Designing a minibinder against PTS lactose/cellobiose transporter subunit IIA

The target, PTS lactose/cellobiose transporter subunit IIA from Aerococcus: MKLMKQDQMETVMGIIVNAGNAKSETMEALKLIKEKEFVQARKKLNKANESLILAHKKQTELLTLEAQGTSVDVDLITIHSQDHLMNAITNYDLVKELIEIFEAL

The starting binder: MSESARELARILRRFLEEASDEDSIEALVALAIREAGRNREMRRAIREVLLEAARENGRFDPSQLERFLRLVDAPQ

Predicted starting complex, target first:
Amino acid sequence: MKLMKQDQMETVMGIIVNAGNAKSETMEALKLIKEKEFVQARKKLNKANESLILAHKKQTELLTLEAQGTSVDVDLITIHSQDHLMNAITNYDLVKELIEIFEAL
Amino acid sequence: MSESARELARILRRFLEEASDEDSIEALVALAIREAGRNREMRRAIREVLLEAARENGRFDPSQLERFLRLVDAPQ
């Protein structure tokens, strides 16, 4: 069974937007760390984490459909959404560690 | 307008409102155009969403909007 193109498009768009928002919020947190505003930096990281949870939920929807036998198209834009998600996760994890390091300085 | 064109426009409009960064916006528009393919009705729907977003929200800078419109209007 193949996922309808518009349903897959909507899920991929969800991944793109939520990963992008998480990356933006994470980079704002990094700016706040540089200004030594650690409380506000943590608030931004919490918001970024909420966006990552939403993006991961959309990715899990695709993986679940594939595991149940539904065919999911792989194309360059779908691959790009995965790049955004992985980069957002990595950036989040790094900035989370940076806040603890810089706050202890 | 067909059901497919209305659904595409609805989905694109929703996610353009939620997007906060230029790379996400670029990817959303590219994906919508890919979905529309050679379907002229769907491409018109995308065009209308882009113009609406530019007019009502100041969503795009002028060069970005111009580029998107060229892509959506391009020959099949």
């Amino acid at each position: 069974m193949k996922l309808m193109k518009q349903d897959q498009m909507e899920t991929v768009m969800g991944i793109i937007v939520n990963a992008g928002n998480a990356k933006s919020e994470t980079m704002e947190a990094l700016k706040l760390i540089k200004e030594k505003e650690f409380v506000q930096a943590r608030k931004k990281l919490n918001k970024a984490n909420e966006s990552l949870i939403l993006a991961h939920k959309k990715q899990t929807e695709l993986l679940t459909l594939e595991a149940q036998g539904t065919s999911v198209d792989v194309d360059l834009i779908t691959i790009h959404s995965q790049d955004h998600l992985m980069n957002a996760i990595t950036n989040y994890d790094l900035v989370k560690e940076l806040i603890e390091i810089f706050e202890a300085l | 307008m067909s059901e497919s064109a209305r659904e595409l426009a609805r989905i694109l409009r929703r996610f353009l409102e939620e997007a906060s960064d230029e790379d996400s916006i670029e990817a959303l528009v590219a994906l919508a155009i890919r979905e529309a393919g050679r379907n002229r009705e769907m491409r018109r729907a995308i065009r209308e969403v882009l113009l609406e977003a530019a007019r009502e929200n100041g969503r795009f800078d002028p060069s970005q909007l111009e580029r998107f419109l060229r892509l959506v209007d391009a020959p099949q």

Every structure and outcome here is a computational prediction about the binding interface, and none has been measured.

Round 1. Q: The binder's Ser4 makes a backbone hydrogen bond with target Gln6, and its Leu31 nestles among target Met9, Val12, Met13 and Ile77. What follows from S4A and L31A? A: The variant ranks far worse than the starting design, which remains the template. No reliable bound arrangement emerges. Alanine probably leaves that hydrophobic patch underfilled, though the Ser4 mutation may contribute.

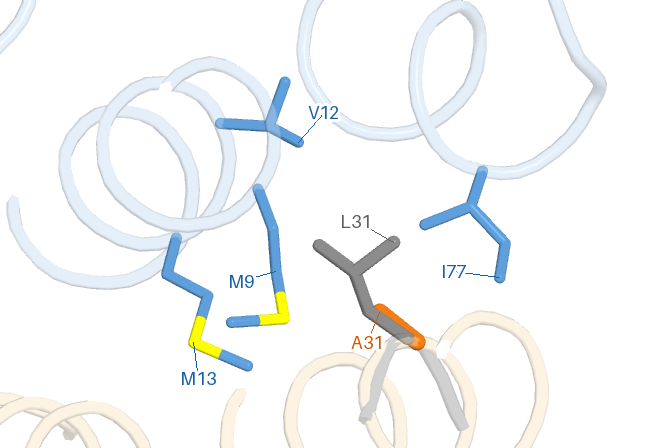
L31A, overlaid on the earlier pose, with target Met9, Val12, Met13 and Ile77; close-ups show old side chains in gray, new ones in orange and target residues in blue. These views use one predicted model apiece and draw its polar contacts as dashes; some don't hold up in repeat predictions, and the text doesn't count them.

Round 2. Q: On the binder's first helix, Arg14 forms a salt bridge with target Glu10, and Glu18 has a backbone hydrogen bond to target Asn21. How do R14Y and E18Q fare? A: Predicted binding is weaker. Gln18 keeps the backbone bond, but Tyr14 finds no lasting partner, so the lost charge pair is the likelier cause.

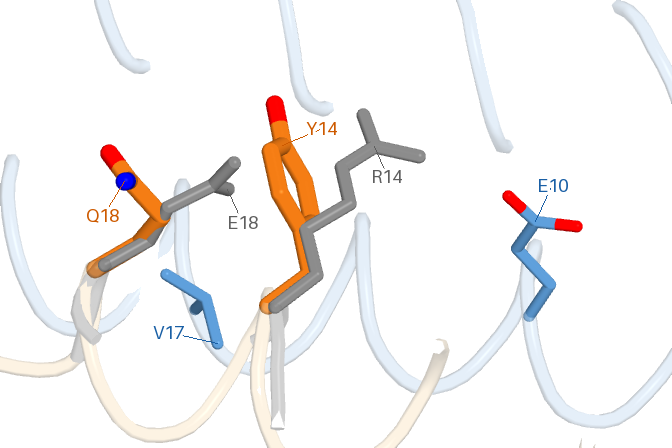
E18Q and R14Y with target Glu10 and Val17.

Round 3. Q: Binder Ile11 rests against target Met9 and Glu10, while Leu31 occupies the hydrophobic patch. What if I11V shrinks one and L31W enlarges the other? A: The design ranks far worse, and the model cannot place it with confidence. Tryptophan may be too bulky for the patch, although valine's shorter reach could also matter.

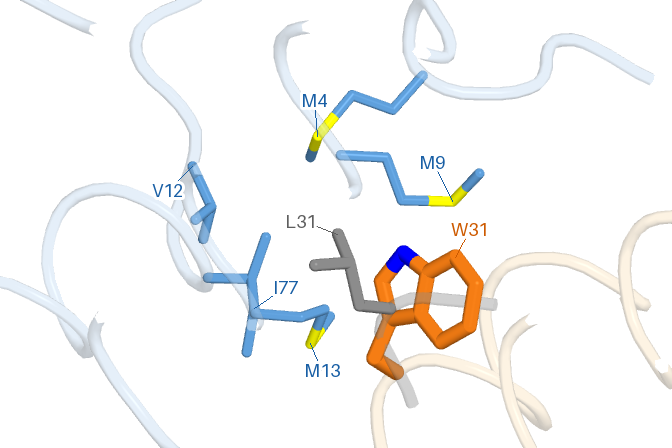
L31W with target Met4, Met9, Val12, Met13 and Ile77.

Round 4. Q: Binder Glu7 touches target Gln6 and lies near the like-charged Glu10, which Ile11 contacts along with Met9. What do E7Q and I11R do? A: They weaken predicted binding. Gln7 hydrogen-bonds to Gln6, and Arg11 keeps isoleucine's partners, reaches target Met13 and pairs with Glu10. Those gains sound favorable, but binder Ser4 loses its bond to Gln6, perhaps because the first helix sits less well.

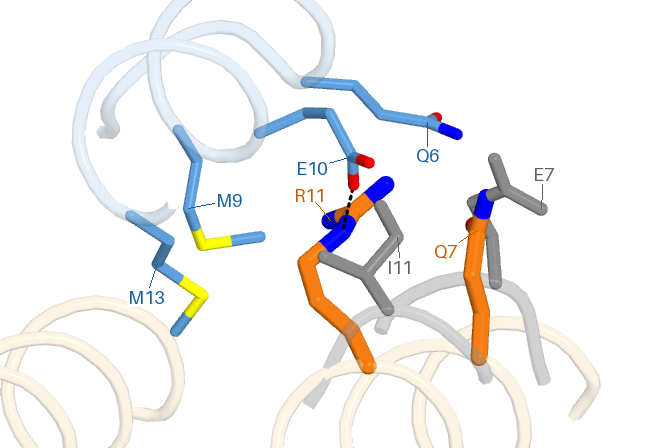
I11R and E7Q with target Gln6, Met9, Glu10 and Met13.

Round 5. Q: Asp21, in the binder's loop, lies against target Gly20, and Leu31 sits in the patch around target Met13. What comes of D21N with L31Q? A: The ranking is far worse, with no trustworthy model of the complex. Glutamine is near leucine in size, but burying its polar amide among greasy side chains is plausibly costly. The effect of Asn21 cannot be separated out.

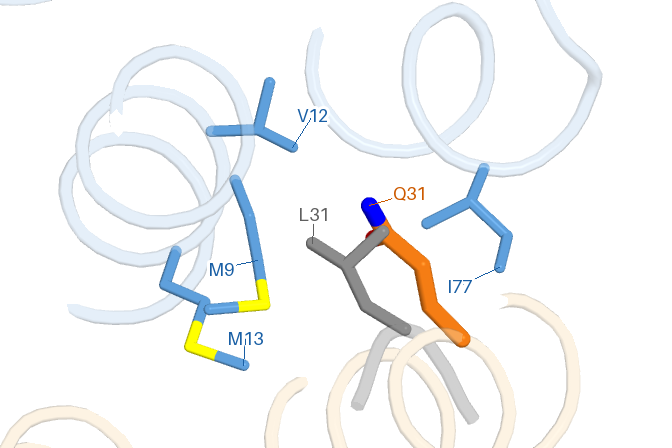
L31Q, overlaid on the earlier pose, with target Met9, Val12, Met13 and Ile77.

Round 6. Q: Binder Glu7 faces target Gln6 and Glu10, and Arg34 pairs with target Asp75 while touching Ile77. What is the effect of E7R and R34K? A: Predicted binding is stronger, and this variant becomes the template. Arg7 stays against Gln6 and forms salt bridges with target Asp7 and Glu10. Lys34 keeps the Asp75 pairing but leaves Ile77. Turning repulsion into attraction at position 7 probably explains the gain, though neither mutation is tested alone.

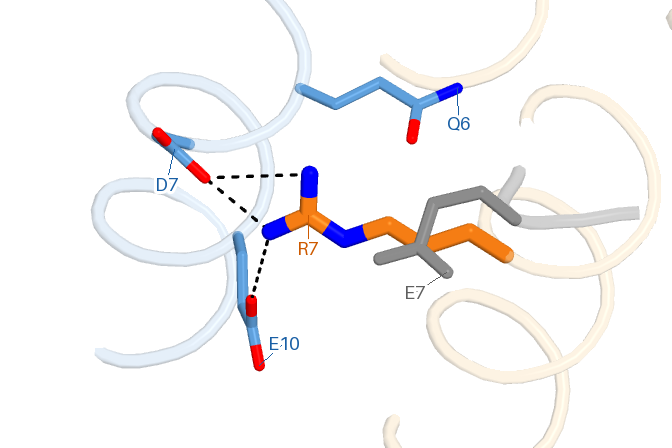
E7R with target Gln6, Asp7 and Glu10.

Round 7. Q: Binder Ile11 touches target Met9 and Glu10, and Arg14 pairs with Glu10. What happens when I11R and R14V move the positive charge one turn along the helix? A: This ranks far worse than the template. Arg11 pairs with Glu10 but leaves Met9, and Val14 makes no stable contact. Binder Arg7 loses its salt bridges, and Ser4 its bond to target Gln6. Arginine at 11 may disturb its neighbors instead of replacing Arg14.

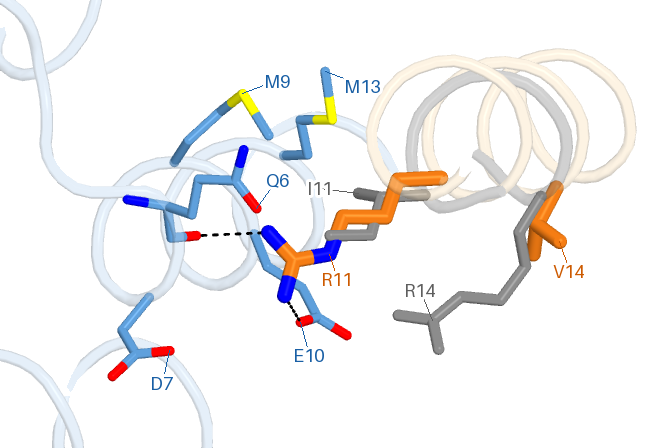
I11R and R14V with target Gln6, Asp7, Met9, Glu10 and Met13.

Round 8. Q: On the binder's second helix, Ala30 just grazes target Ile77, beside Leu31 in its patch. How does the aromatic pair A30Y and L31W do? A: It ranks far worse and yields no dependable pose. Trp31 has now given this result with different partners, which strengthens the suspicion that it does not fit.

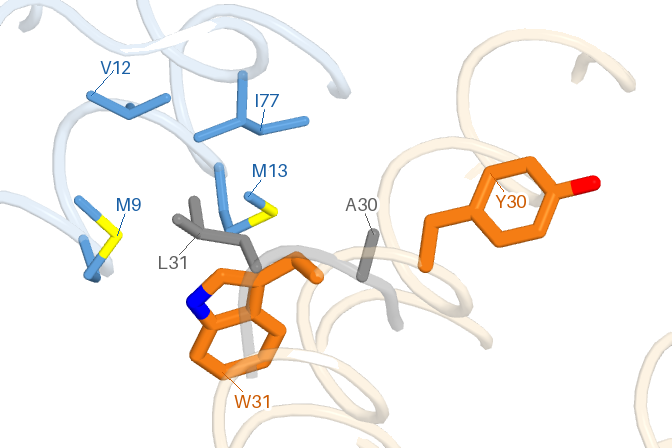
L31W and A30Y with target Met9, Val12, Met13 and Ile77.

Round 9. Q: Binder Leu8 leans on target Met9, and Ala32 brushes Met9 and Met13. Where do L8W and A32S leave the design? A: Predicted binding is much weaker. Trp8 touches target Gln6 as well as Met9, and Ser32 only skims Met13. Binder Glu35 loses target Lys5 and Gln6, so the large ring may be gaining its contact at a neighbor's expense.

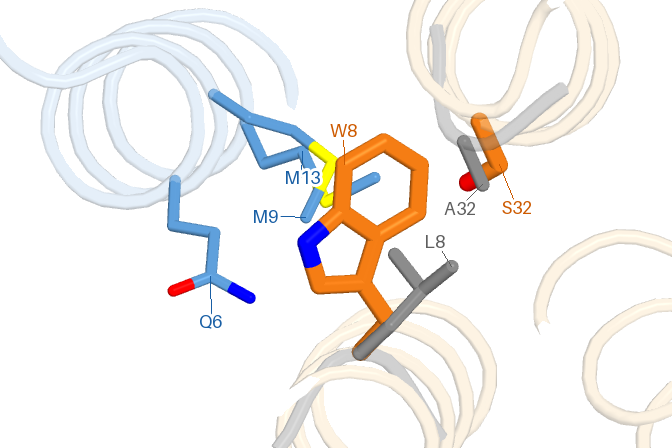
L8W and A32S with target Gln6, Met9 and Met13.

Round 10. Q: Binder Arg7 touches target Gln6 and pairs with Asp7 and Glu10, while Ala32 is at the edge of target Met9 and Met13. What about R7Q with A32L? A: The variant ranks far worse, and its placement is uncertain. Neutral glutamine cannot form salt bridges, and leucine may crowd a spot that suits alanine. Either could be responsible.

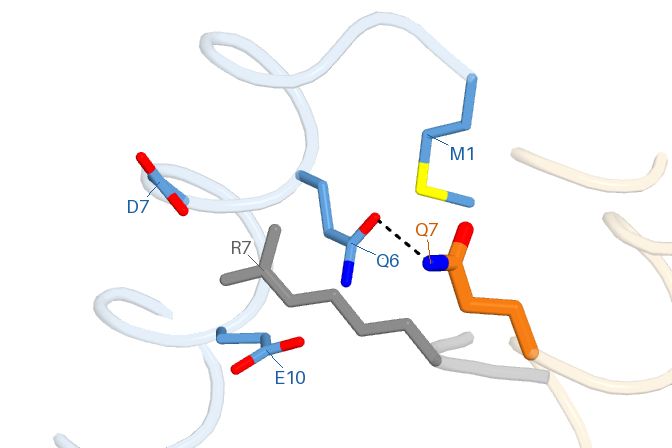
R7Q with target Met1, Gln6, Asp7 and Glu10.

Round 11. Q: Binder Ser24 hydrogen-bonds to the backbone of target Ile16, and Glu35 lies along target Lys5, Gln6 and Met9. What do S24A and E35S bring? A: Weaker predicted binding. Ala24 merely touches Ile16, and Ser35 reaches only Met9. In the binder's loop, Ala19 meets target Val17 and Asp21 pairs with target Lys23, while Ser20 loses a hydrogen bond to the target's Ser24. The gains apparently do not cover the losses.

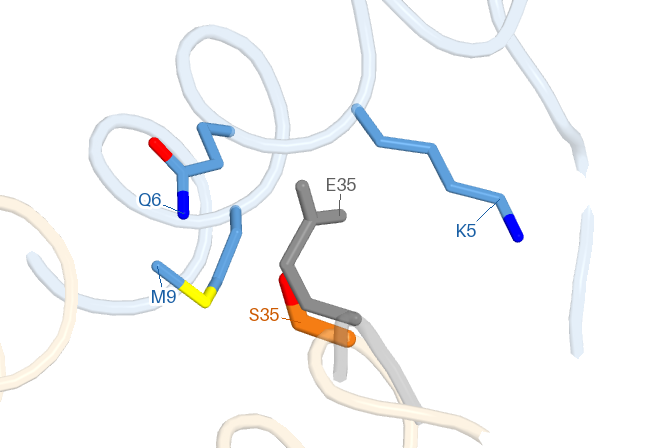
E35S with target Lys5, Gln6 and Met9.

Round 12. Q: Binder Leu28 contacts target Met13 and Val17, and Glu35 spans target Lys5, Gln6 and Met9. How do L28V and E35Y compare with the template? A: The pair ranks better and is carried forward. Val28 keeps only Met13, but Tyr35 holds glutamate's partners and adds target Met4. Binder Leu31 also reaches Met4, while Ile11 and Ala19 gain target Gln6 and Val17, respectively. The broad ring and a snugger overall fit may both help.

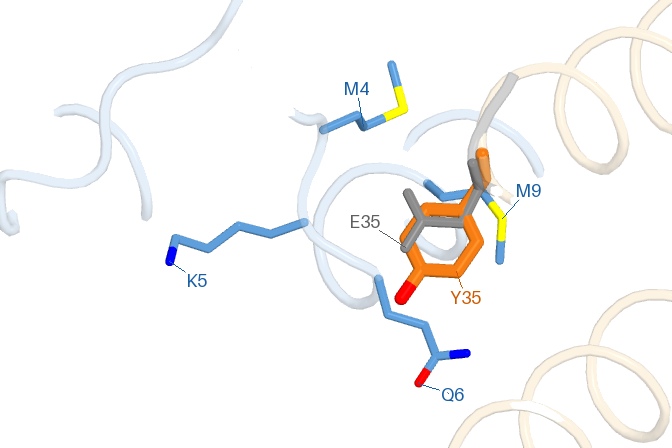
E35Y with target Met4, Lys5, Gln6 and Met9.

Round 13. Q: Binder Phe15 covers target Glu10, Met13, Gly14 and Val17, and Tyr35 covers target Met4, Lys5, Gln6 and Met9. What changes with F15M and Y35N? A: The ranking is about the same, and the template stays. Met15 keeps all but Glu10. Asn35 retains Met9 and hydrogen-bonds to Gln6, while binder Arg7 loses a hydrogen bond to Gln6 and Ile11 its contact there. Asparagine's bond may offset the lost surface, so a ring at 35 does not seem essential.

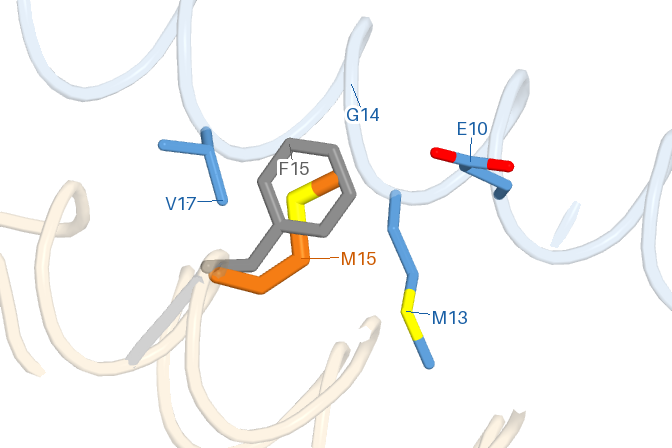
F15M with target Glu10, Met13, Gly14 and Val17.

Round 14. Q: Binder Ile11 touches target Gln6, Met9 and Glu10, and Leu31's patch now includes target Met4. What do the hydrophobic swaps I11M and L31M produce? A: Much weaker predicted binding. Met11 trades Gln6 for target Met13, Met31 keeps the patch except for Met4, and binder Arg7 loses its hydrogen bond to Gln6. These modest shifts hardly explain so large a drop. Perhaps branched side chains fit more firmly than flexible methionine.

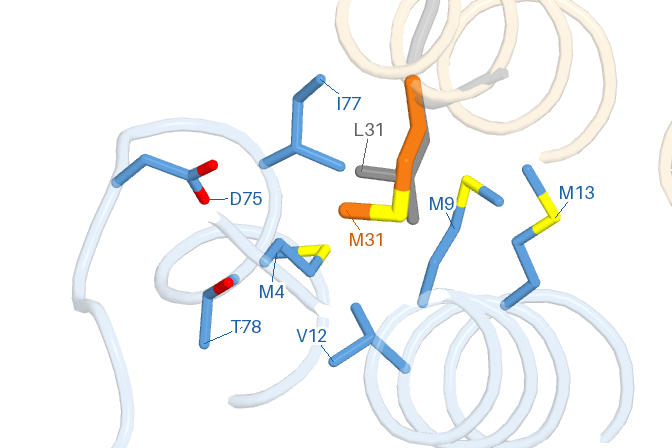
L31M with target Met4, Met9, Val12, Met13, Asp75, Ile77 and Thr78.

Round 15. Q: Binder Arg7 bonds with target Gln6, Asp7 and Glu10, and Leu8 rests on target Met9. What results from R7K and L8F? A: The design ranks worse. Phe8 still meets Met9, but Lys7 only grazes Gln6 and makes no salt bridges. Binder Ser4, Ile11 and Asp21 lose their links to target Gln6, Met9 and Gly20, respectively. Arginine's forked tip may matter beyond its charge, or the phenyl ring may displace the helix.

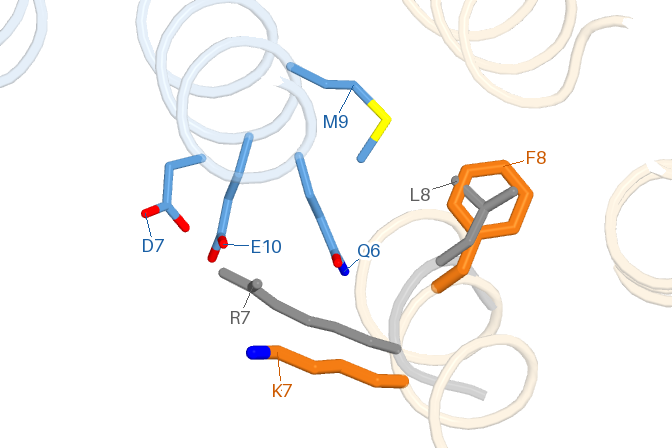
R7K and L8F with target Gln6, Asp7, Met9 and Glu10.

Round 16. Q: Binder Ser4 has its backbone bond to target Gln6, and Asp21 sits against target Gly20. What is the verdict on S4T and D21L? A: Predicted binding weakens. Both new residues keep the old contacts, and binder Ser24 gains packing against target Ile16, so the contacts do not account for the decline.

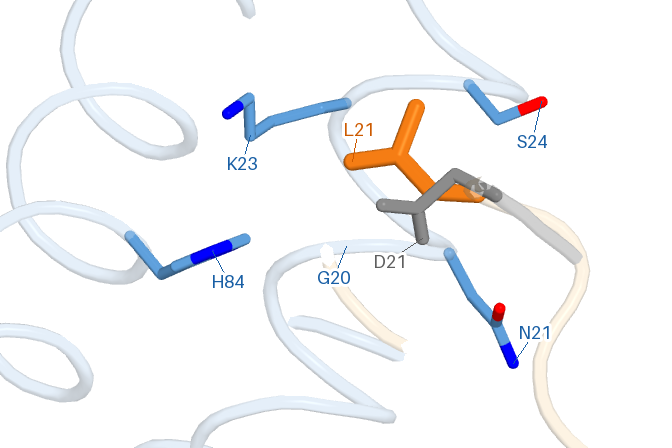
D21L with target Gly20, Asn21, Lys23, Ser24 and His84.

Round 17. Q: Binder Leu8 touches target Met9, and Glu18 ends the first helix with a backbone bond to target Asn21. How do L8I and E18P turn out? A: They rank far worse. Ile8 keeps Met9, and Pro18 keeps the bond and adds target Val17. Yet binder Ser4 loses its bond to target Gln6, and Arg7 its salt bridges. Proline and beta-branched isoleucine both suit helices less well than the residues they replace, so the helix may shift.

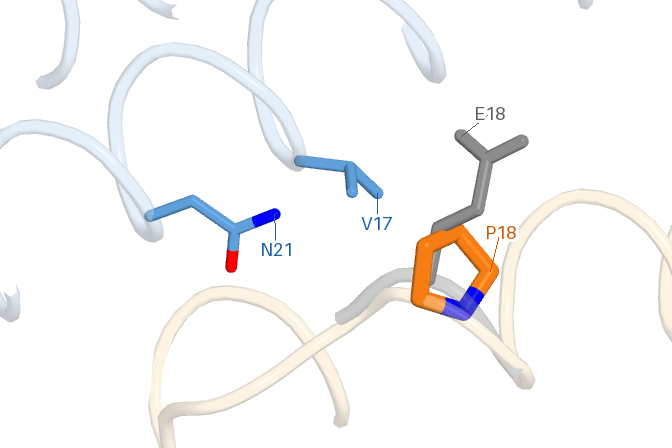
E18P with target Val17 and Asn21.

Round 18. Q: Binder Asp23 makes glancing contact with target His84, and Ser24 bonds to the backbone of target Ile16. What follows from D23E and S24D? A: Predicted binding is essentially unchanged, so the template is kept. Glu23 has no consistent partner, while Asp24 lies against Ile16 and hydrogen-bonds to His84. Binder Asp21 leaves target Gly20. One polar bond seems to stand in for another.

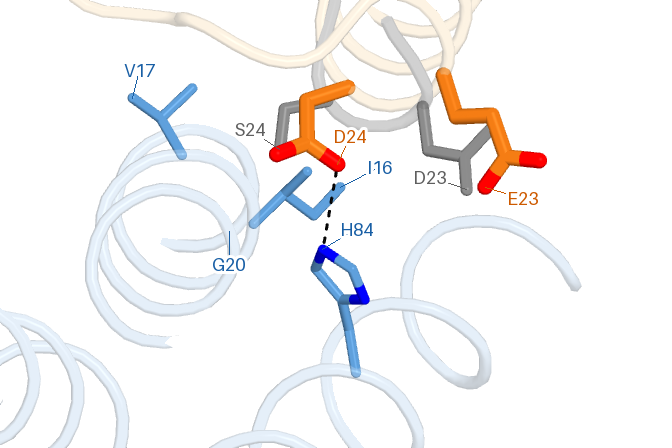
S24D and D23E with target Ile16, Val17, Gly20 and His84.

Round 19. Q: Ser20, in the binder's loop, hydrogen-bonds to target Asn21, and Ala27 touches target Ile16. What do S20E and A27L give? A: The variant ranks better and becomes the template. Glu20 keeps the backbone bond to Asn21 and lies against both Asn21 and target Glu25, despite the latter's like charge. Leu27 extends from Ile16 to target His80, while binder Phe15 loses target Glu10. The added packing probably outweighs the repulsion, though the credit cannot be divided.

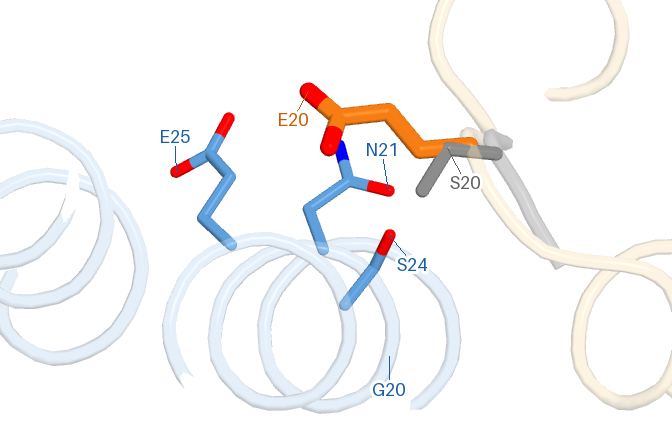
S20E with target Gly20, Asn21, Ser24 and Glu25.

The best design is the one from round 19. It carries E7R, S20E, A27L, L28V, R34K and E35Y, ranks far better than the start and has a confidently predicted interface.

Its sequence: MSESARRLARILRRFLEEAEDEDSIELVVALAIKYAGRNREMRRAIREVLLEAARENGRFDPSQLERFLRLVDAPQ

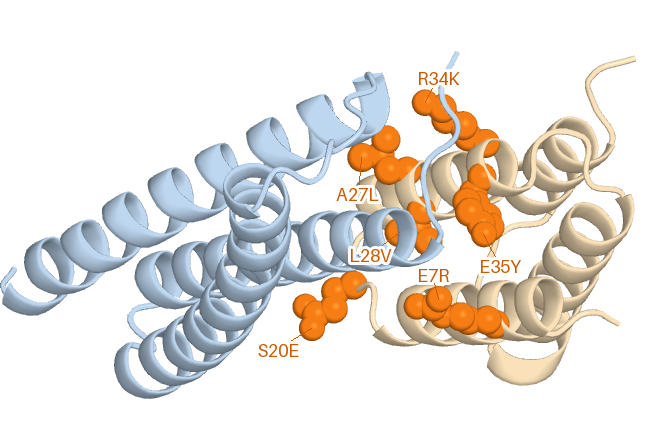
The whole final complex, with the target in pale blue, the binder in pale orange and side chains that differ from the start as orange spheres.

What does this target want from a binder? The predictions favor a well-fitted hydrophobic center: binder Leu31 among target Met4, Met9, Val12, Met13 and Ile77, supported by Leu8, Ile11 and Phe15, or possibly methionine at 15. Every variant replacing Leu31 ranks far worse, though each carries a second mutation. The target's acidic residues call for positive partners, with binder Arg7 and Arg14 facing Asp7 and Glu10, and lysine or arginine at 34 facing Asp75.

At the edges, the predictions favor leucine at binder position 27, against target Ile16 and His80, and tyrosine or perhaps asparagine at 35, by target Gln6. A small hydrogen-bonding residue suits position 24, and the backbone bonds to target Gln6 and Asn21 are worth preserving. The predictions argue against smaller, bulkier or polar residues at binder position 31, aromatic rings at 8, arginine at 11, proline at 18, and giving up the arginines at 7 and 14.